Biochemist: The target is the YCII-related domain-containing protein, from Bacteria, and the binder is an 83-residue minibinder.
Target sequence: MKTYVMAFLKRGPNRSQDSITAANLQRSHLDNITKLAQMGKLVVAGPFLDTGDLRGIYIFDVATIEQAKKLTETDLAIQQGTLVMELKLWYGSAALLKTNEIHKKIAKVEI
Starting binder, our first parent sequence: SSEASRRLARLWRELAGFRAPDSEEFRALLRRIAREVAANGDLSPEQKRIMLENLDAARDDPDEADPWTFLVFARIVEEAARQ

The predicted pose of the binder on its target:
Amino acid sequence: MKTYVMAFLKRGPNRSQDSITAANLQRSHLDNITKLAQMGKLVVAGPFLDTGDLRGIYIFDVATIEQAKKLTETDLAIQQGTLVMELKLWYGSAALLKTNEIHKKIAKVEI
Amino acid sequence: SSEASRRLARLWRELAGFRAPDSEEFRALLRRIAREVAANGDLSPEQKRIMLENLDAARDDPDEADPWTFLVFARIVEEAARQ
């Protein structure tokens, strides 16, 4: 068992003015997820599948909310306010540290 | 069939790669995926409903055309075909 930071990704109040801006923000968001997972800092990530305001969750292997905030500062969707994060300290299984390693072993194609 | 499901998974990945989500090409791909989702024999009714709702949202708002979700739907189709 250990402490993580869980992020609740929510639909933000700012909407893109055009489709090209929307696509760039969404690509930046997806690239940031991949980067954080490769660094070992993002141990769980997934979208909620419905179209509601709660869009997904992250679980970060960091000790503090401030550390998690720093990891998300390069996400253009967060910067522009099309997504908003609510960050909480979360106590959970230390087995989550192995999820990225296990995923590579069983996955045929990286997401 | 599993061929139909493999094609549908490829279409979801193609949708995730689009850079212009209000183009006619994007809208045509949305319509094609909607037809193939509705006709798919491996997906549950709940899976079809969620996928169709996401296609409607992406049609109506560029900020709802989420490539992360579309890639997850490709994986869900592949998993359904293996069961």
């Amino acid at each position: 068992m250990k402490t993580y930071v869980m992020a609740f990704l929510k639909r933000g109040p700012n909407r893109s003015q055009d489709s090209i801006t929307a696509a760039n923000l969404q690509r930046s968001h997806l690239d940031n997820i991949t980067k954080l997972a490769q660094m070992g800092k993002l141990v769980v990530a997934g979208p909620f599948l419905d179209t509601g305001d709660l869009r997904g969750i992250y679980i970060f292997d960091v000790a503090t909310i401030e550390q998690a905030k720093k990891l998300t500062e390069t996400d253009l969707a967060i910067q522009q306010g099309t997504l908003v994060m609510e960050l909480k300290l979360w106590y959970g299984s230390a087995a989550l540290l192995k999820t990225n390693e296990i995923h590579k072993k069983i996955a045929k194609v990286e997401i | 069939s599993s061929e139909a499901s493999r094609r549908l998974a490829r279409l979801w990945r193609e949708l995730a790669g689009f850079r212009a989500p209000d183009s006619e090409e994007f809208r045509a791909l949305l319509r094609r995926i909607a037809r193939e989702v509705a006709a798919n024999g491996d997906l549950s009714p709940e899976q079809k409903r969620i996928m169709l709702e996401n296609l409607d949202a992406a049609r109506d708002d560029p900020d709802e055309a989420d490539p992360w979700t579309f890639l997850v739907f490709a994986r869900i189709v592949e998993e359904a075909a293996r069961q």
Every structure here is computed, and when we say a mutant binds better or worse, that too is a prediction and not a measurement. The first mutant combines D22E, in a loop, with E53Y, on helix 3. How does it fare?

Structural biologist: It is predicted to diminish binding, so the parent sequence stays. In the parent, the binder's Asp22 hydrogen-bonds to the target's Ser19 and rests against it, while Glu53 only grazes Thr51. In the mutant, neither new side chain can be placed with confidence. The contacts therefore don't explain the loss, and the two mutations can't be separated.

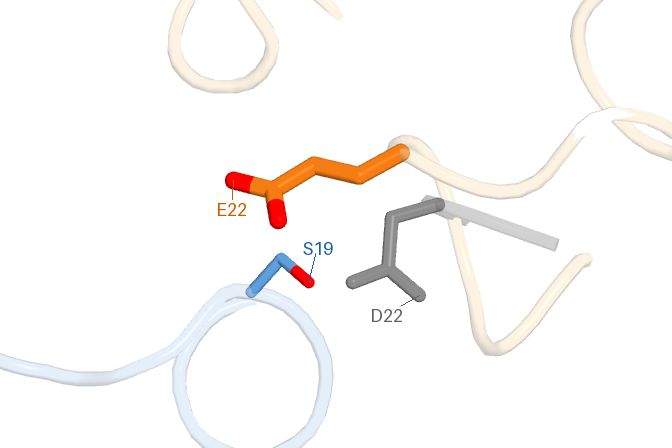
D22E, with the binder's old side chain in gray, the new one in orange and the target's Ser19 in blue. These views use one predicted model apiece and draw its polar contacts as dashes; only those that persist from model to model count as bonds in the text.

Biochemist: Next, D22E again, now paired with D66E in the loop before helix 4. What does the longer acid do at each site?

Structural biologist: By the score, this mutant is level with the parent sequence, which is kept. Glu22 still touches the target's Ser19 but no longer hydrogen-bonds to it. Asp66 had only a faint contact with Gln26, whereas Glu66 forms a salt bridge with Arg55, probably because its longer side chain reaches the positive charge. Elsewhere, the Ala16 backbone hydrogen bond to Arg27 and the Pro67 contact with Leu30 disappear, which may offset that gain.

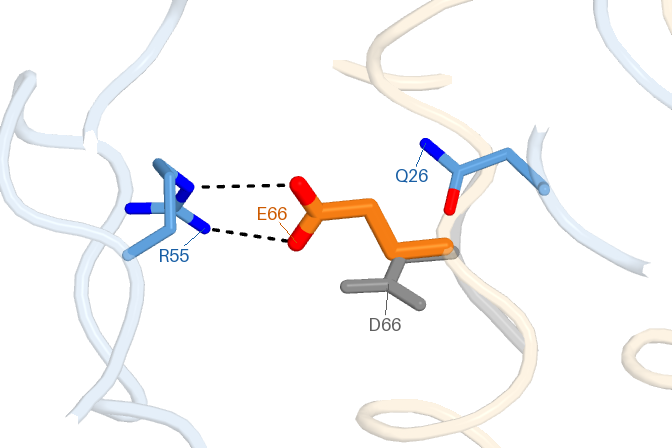
D66E in the binder, with the target's Gln26 and Arg55.

Biochemist: Asp63 sits in the same loop, and Leu71 is on helix 4. Take D63G with L71I.

Structural biologist: No real change is expected, and the parent sequence remains. That is surprising, because Asp63 has a salt bridge with the target's Arg15 and hydrogen bonds to Ser16, and Gly63 keeps only light touches on Ser19, Ala22, Ala23 and Gln26. Residue 71 brushes Leu30 before and after. Asp66 now pairs with Arg55, which might compensate in part, though the binder's Asp61 loses its own salt bridge with Arg15.

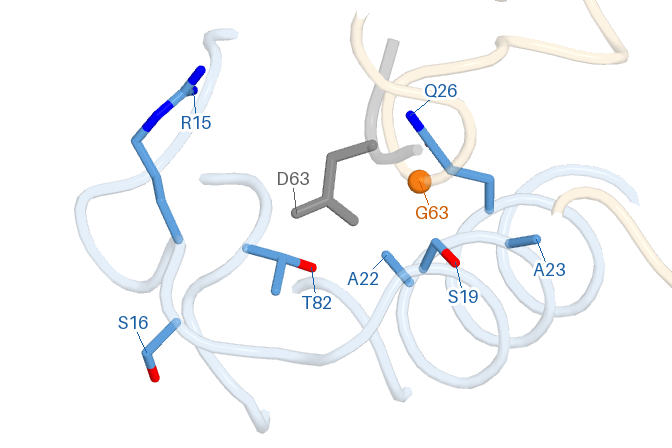
D63G in the binder, near the target's Arg15, Ser16, Ser19, Ala22, Ala23, Gln26 and Thr82.

Biochemist: Now R19V, in the loop after helix 1, together with E53D on helix 3.

Structural biologist: The score barely separates this mutant from the parent sequence, so nothing is carried forward. The binder's Arg19 lies near the target's Arg27, two positive charges together. Val19 removes that clash of charge but gains only a light touch on Ala23. Asp53, like Glu53, merely grazes Thr51. Neither site seems to offer these side chains much to hold.

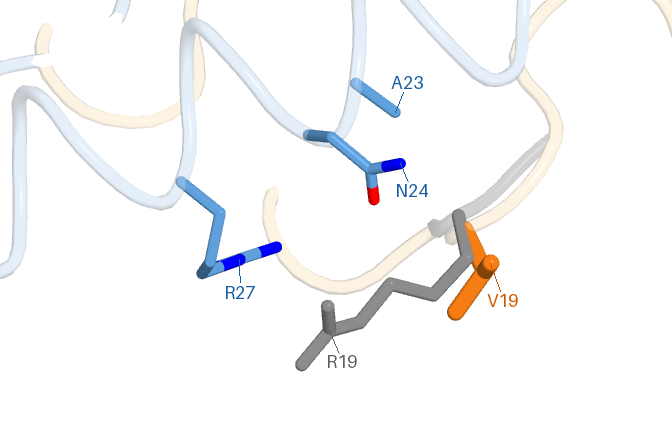
R19V in the binder, beside the target's Ala23, Asn24 and Arg27.

Biochemist: What about reversing a charge? The mutant carries D22K and D61E, both in loops.

Structural biologist: It is inferior by the score, and the parent sequence stands. Lys22 loses the hydrogen bond to the target's Ser19 and just skims it. Glu61 gives up Asp61's salt bridge with Arg15 but makes one with Arg11. Nearby, Pro21, Pro62 and Asp63 each lose packing, while Asp66 gains a salt bridge with Arg55. The weaker loop packing may be what costs the design, but the blame can't be assigned to either mutation.

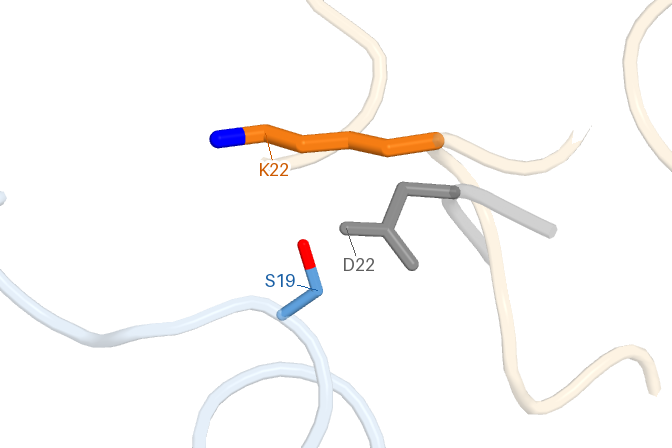
D22K in the binder, facing the target's Ser19.

Biochemist: Then E64Q, in the loop, and R75Y, further along helix 4.

Structural biologist: This one is predicted to bind about as well as the parent sequence, which we keep. Glu64 makes salt bridges with the target's Arg11 and Arg15; Gln64, being neutral, keeps only a hydrogen bond to Arg11. Arg75 has no steady partner, while Tyr75 packs against Val109. The binder's Asp61 loses Arg15 as Asp66 gains Arg55, so gains and losses appear roughly balanced.

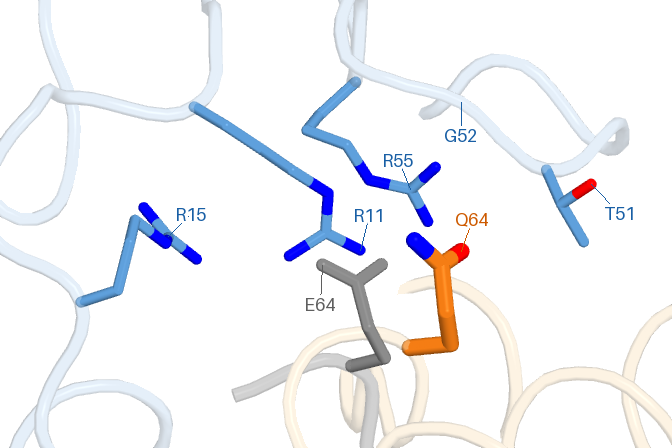
E64Q in the binder, with the target's Arg11, Arg15, Thr51, Gly52 and Arg55.

Biochemist: A57L enlarges a helix 3 side chain, and D66G strips one from the loop. Together?

Structural biologist: Together they are expected to hurt, and the parent sequence is unchanged. Leu57 does pack on the target's Thr51, which Ala57 hardly reaches. Gly66 has no charge to offer Arg55 and only skims it. Contacts also vanish around the change: Ala16's backbone hydrogen bond to Arg27, and the packing of Pro62 on Ser19 and Asp63 on Arg15. Extra bulk at 57 evidently doesn't make up for the rest.

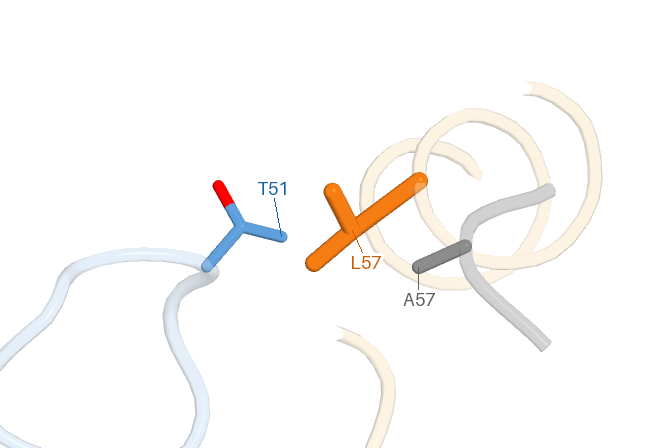
A57L in the binder, against the target's Thr51.

Biochemist: Two aromatics next: D61Y in the loop and V72W on helix 4.

Structural biologist: That mutant is predicted to diminish binding by a large margin, so the parent sequence stays. Asp61 had its salt bridge with the target's Arg15, and Val72 packed on Pro47. Neither Tyr61 nor Trp72 gets a confident position in the model. Tryptophan is much bigger than valine and may not fit there, but the pairing leaves open which mutation does the harm.

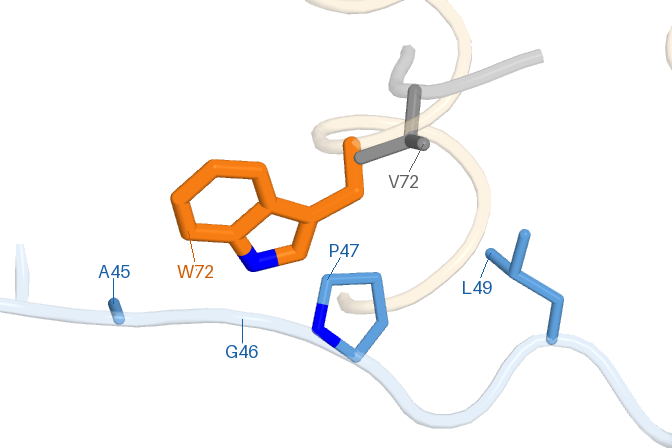
V72W in the binder, near the target's Ala45, Gly46, Pro47 and Leu49.

Biochemist: Back to the loop after helix 1, with neighbors changed together: A20D and P21F.

Structural biologist: This mutant is far superior by the score, and both mutations are carried into a new parent sequence. Ala20 had no steady contact; Asp20 hydrogen-bonds to the target's Ser19 and packs on Ile20. Pro21 packed on Ser19 and Ala23, whereas Phe21 covers Ala22, Ala23 and Gln26 and forms a backbone-to-backbone hydrogen bond with Ser19. Asp22 lets go of Ser19, so Asp20 seems to take over its role. The larger nonpolar surface of phenylalanine plausibly helps, though the two weren't tried apart.

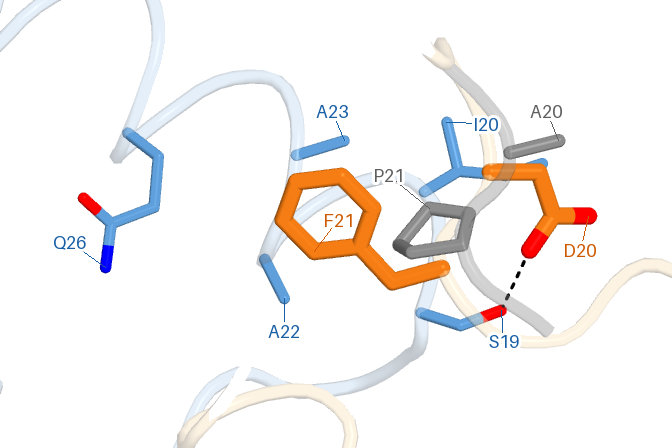
P21F and A20D in the binder, with the target's Ser19, Ile20, Ala22, Ala23 and Gln26.

Biochemist: On that new parent, D63L in the loop and T69V on helix 4. Both swap polar for greasy.

Structural biologist: The pair is expected to help, and both mutations are kept. Asp63 gives up its salt bridge with the target's Arg15 and its hydrogen bonds to Ser16, yet Leu63 packs on Arg15 and Gln17. Thr69 touched Pro47, Phe48 and Leu49 lightly; Val69 packs properly on Pro47. Glu64 now also bridges to Arg15, so that charge still has a partner. Nonpolar contact may be worth more here than the lost polar bonds, but credit is shared.

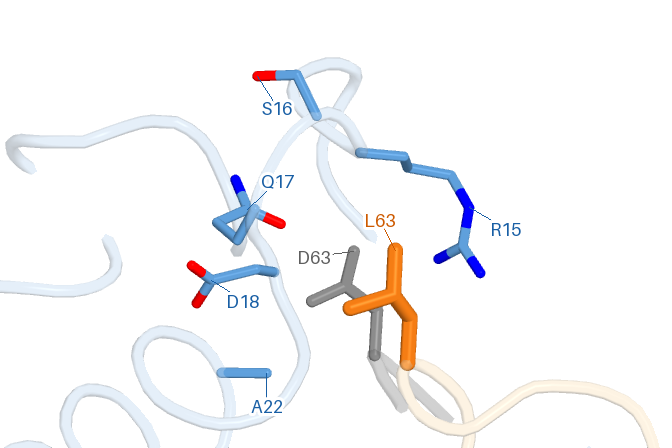
D63L in the binder, near the target's Arg15, Ser16, Gln17, Asp18 and Ala22.

Biochemist: Now D22S in the loop and N54Q on helix 3, where the parent's Asn54 hydrogen-bonds to the backbone of the target's Leu49.

Structural biologist: The two designs come out even, and the parent sequence holds. Ser22 regains a hydrogen bond to Ser19, which Asp22 only skimmed in this parent. Gln54 keeps the bond to Leu49's backbone, adds one to that of Asp50, and packs on Thr51. The binder's Ile50 loses its contact with Asp50. More contacts are listed, but no gain is predicted, and the contacts don't say why.

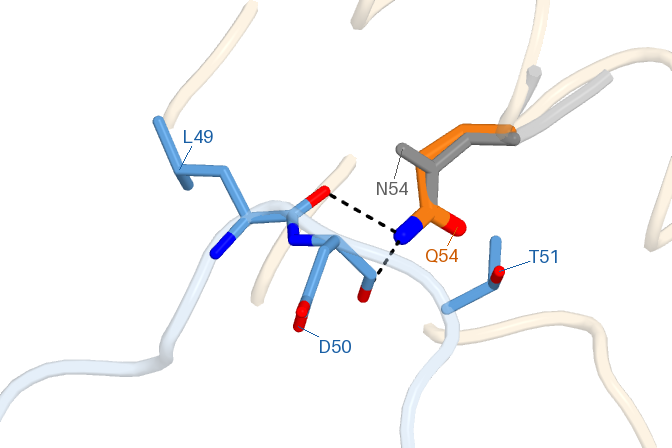
N54Q in the binder, with the target's Leu49, Asp50 and Thr51.

Biochemist: Consider R19E, after helix 1, with E64D in the loop before helix 4.

Structural biologist: This mutant is predicted to boost binding, and both mutations join the parent sequence. Arg19 sat close to the target's Arg27, like charge near like. Glu19 removes that repulsion and lightly touches Ser19, Ile20 and Ala23. Asp64 retains Glu64's salt bridges with Arg11 and Arg15. Gly17 gains a backbone hydrogen bond to Arg27, and Pro62 packs on Ser19 again. Relief of the repulsion is a reasonable guess, not an isolated effect.

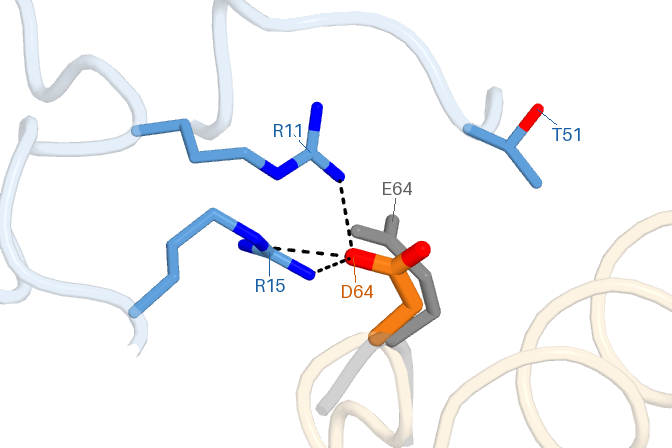
E64D in the binder, with the target's Arg11, Arg15 and Thr51.

Biochemist: D66L and P67V alter the point where the loop enters helix 4. In this parent, Asp66 has a salt bridge with the target's Arg55.

Structural biologist: The mutant is inferior by the score, so the parent sequence remains. Leu66 packs on Arg55 but can't pair with its charge, a likely cost even though Asp64 picks up a salt bridge there. Val67 still packs on Gln26, as Pro67 did, and adds a backbone hydrogen bond to it. The two effects aren't separated.

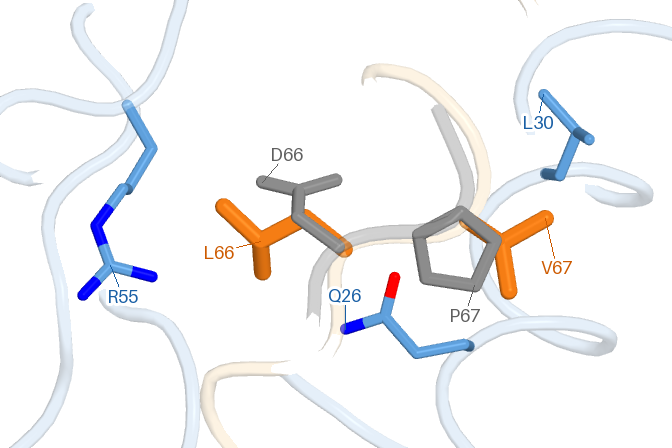
P67V and D66L in the binder, with the target's Gln26, Leu30 and Arg55.

Biochemist: N54Y on helix 3, then, with D64E returning the earlier acid to the loop.

Structural biologist: A large loss is predicted, and the parent sequence is kept. Tyr54 packs on the target's Asp50 and Thr51 but drops Asn54's hydrogen bond to the backbone of Leu49. Glu64 holds both arginines, Arg11 and Arg15, as Asp64 did. Phe21, at a distance, loses its backbone bond to Ser19 and its packing on Ala22 and Gln26. Tyrosine's bulk at 54 is the likelier culprit, since glutamate at 64 served an earlier parent well.

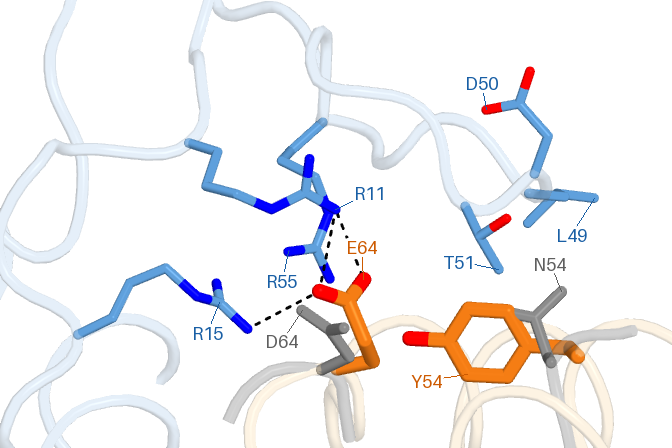
D64E and N54Y in the binder, with the target's Arg11, Arg15, Leu49, Asp50, Thr51 and Arg55.

Biochemist: E53D returns, this time with L63P in the loop.

Structural biologist: This mutant is expected to hurt badly, and it is set aside. Residue 53 grazes the target's Thr51 either way. Leu63 packs on Arg15 and Gln17, while Pro63 keeps only Arg15. Because E53D came with no real change before, suspicion falls on proline, whose rigid ring may suit this loop poorly, though the lost contact alone looks too small to explain the drop.

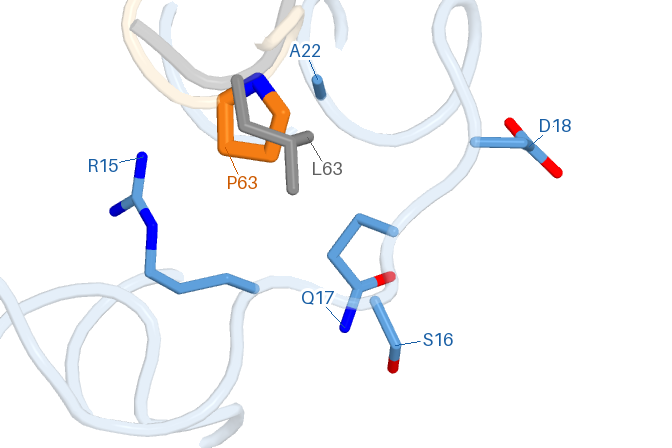
L63P in the binder, near the target's Arg15, Ser16, Gln17, Asp18 and Ala22.

Biochemist: What of D64S and A65P, side by side in that loop?

Structural biologist: They are predicted to diminish binding, and the parent sequence stands. Ser64 has no charge, so Asp64's salt bridges with the target's Arg11 and Arg15 go, leaving a faint touch on Arg11. Ala65 made a backbone hydrogen bond to Gln26, which Pro65 lacks. Gly17 and Phe21 also lose backbone hydrogen bonds, to Arg27 and Ser19. Losing the charge probably matters, but proline may share the blame.

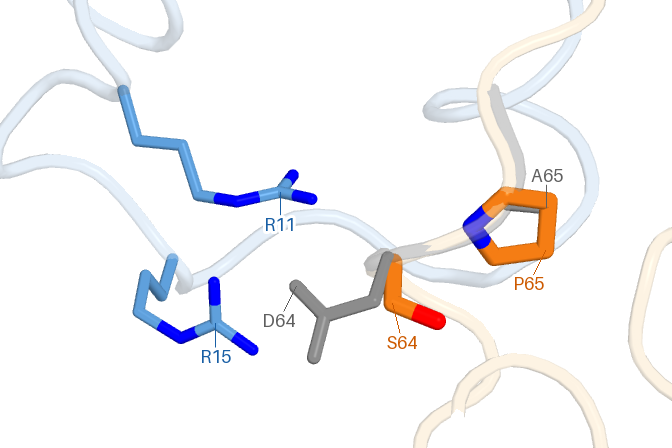
D64S and A65P in the binder, with the target's Arg11 and Arg15.

Biochemist: And N54D on helix 3 with F73Y on helix 4?

Structural biologist: The mutant is far inferior by the score, and the parent sequence is retained. Asp54 loses the hydrogen bond to the backbone of the target's Leu49 and just skims Asp50 and Thr51; a negative charge near Asp50 is probably unwelcome. Tyr73 barely meets Leu49, on which Phe73 packed. Both changes weaken contact around Leu49, so the loss can't be pinned on one.

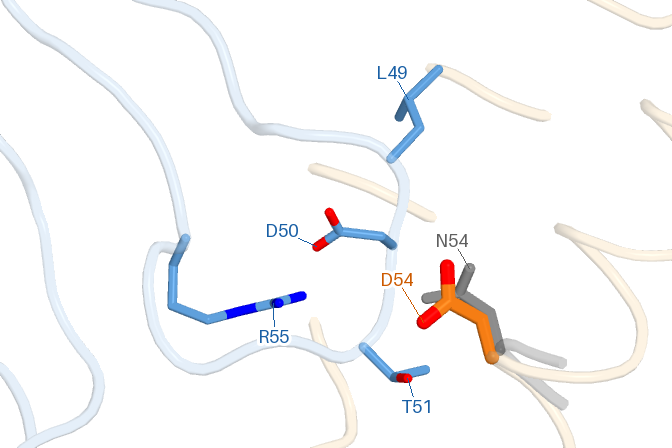
N54D in the binder, with the target's Leu49, Asp50, Thr51 and Arg55.

Biochemist: Which design is best overall?

Structural biologist: The parent sequence as it now stands, carrying R19E, A20D, P21F, D63L, E64D and T69V. It is predicted to be far superior to the starting binder.
Best design: SSEASRRLARLWRELAGFEDFDSEEFRALLRRIAREVAANGDLSPEQKRIMLENLDAARDDPLDADPWVFLVFARIVEEAARQ

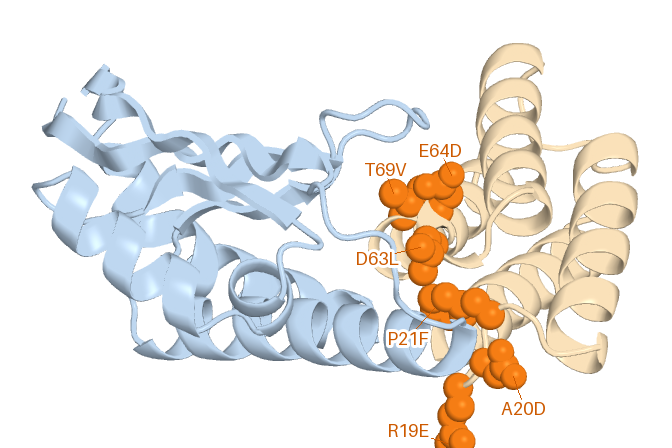
The whole final complex, with the target in pale blue, the binder in pale orange and the side chains that differ from the start as orange spheres.

Biochemist: So what does this target want from a binder?

Structural biologist: The predictions favor three things. First, a nonpolar face on helix 4: Trp68 sits among the target's Leu30, Ile33, Ala45, Gly46, Pro47 and Tyr58, with Val69, Val72 and Phe73 alongside on Pro47 and Leu49. Trp68 was never varied, so its importance is inferred from its contacts. Tryptophan at 72 and tyrosine at 73 each appeared in much poorer mutants, always with a partner mutation.

Second, acids facing the target's arginines. Asp61 and Asp64 meet Arg15, Asp64 also meets Arg11, and Asp66 meets Arg55. At 64, glutamate and aspartate both serve, and glutamine was tolerated once; serine came with a loss. At 66, glutamate was tolerated, while glycine and leucine came with losses. At 19, avoid a positive charge near Arg27, though valine there brought no gain.

Third, a snug loop after helix 1, where Asp20 bonds to Ser19 and Phe21 covers Ala22, Ala23 and Gln26.

Biochemist: And the positions between?

Structural biologist: At 54, keep an amide that can reach the backbone of Leu49: asparagine or glutamine holds up, while tyrosine and aspartate accompany large losses. At 63, leucine looks best, glycine was tolerated in the starting design, and proline is best avoided. Most of these mutations were tried in pairs, so treat each lesson as a lead to test singly.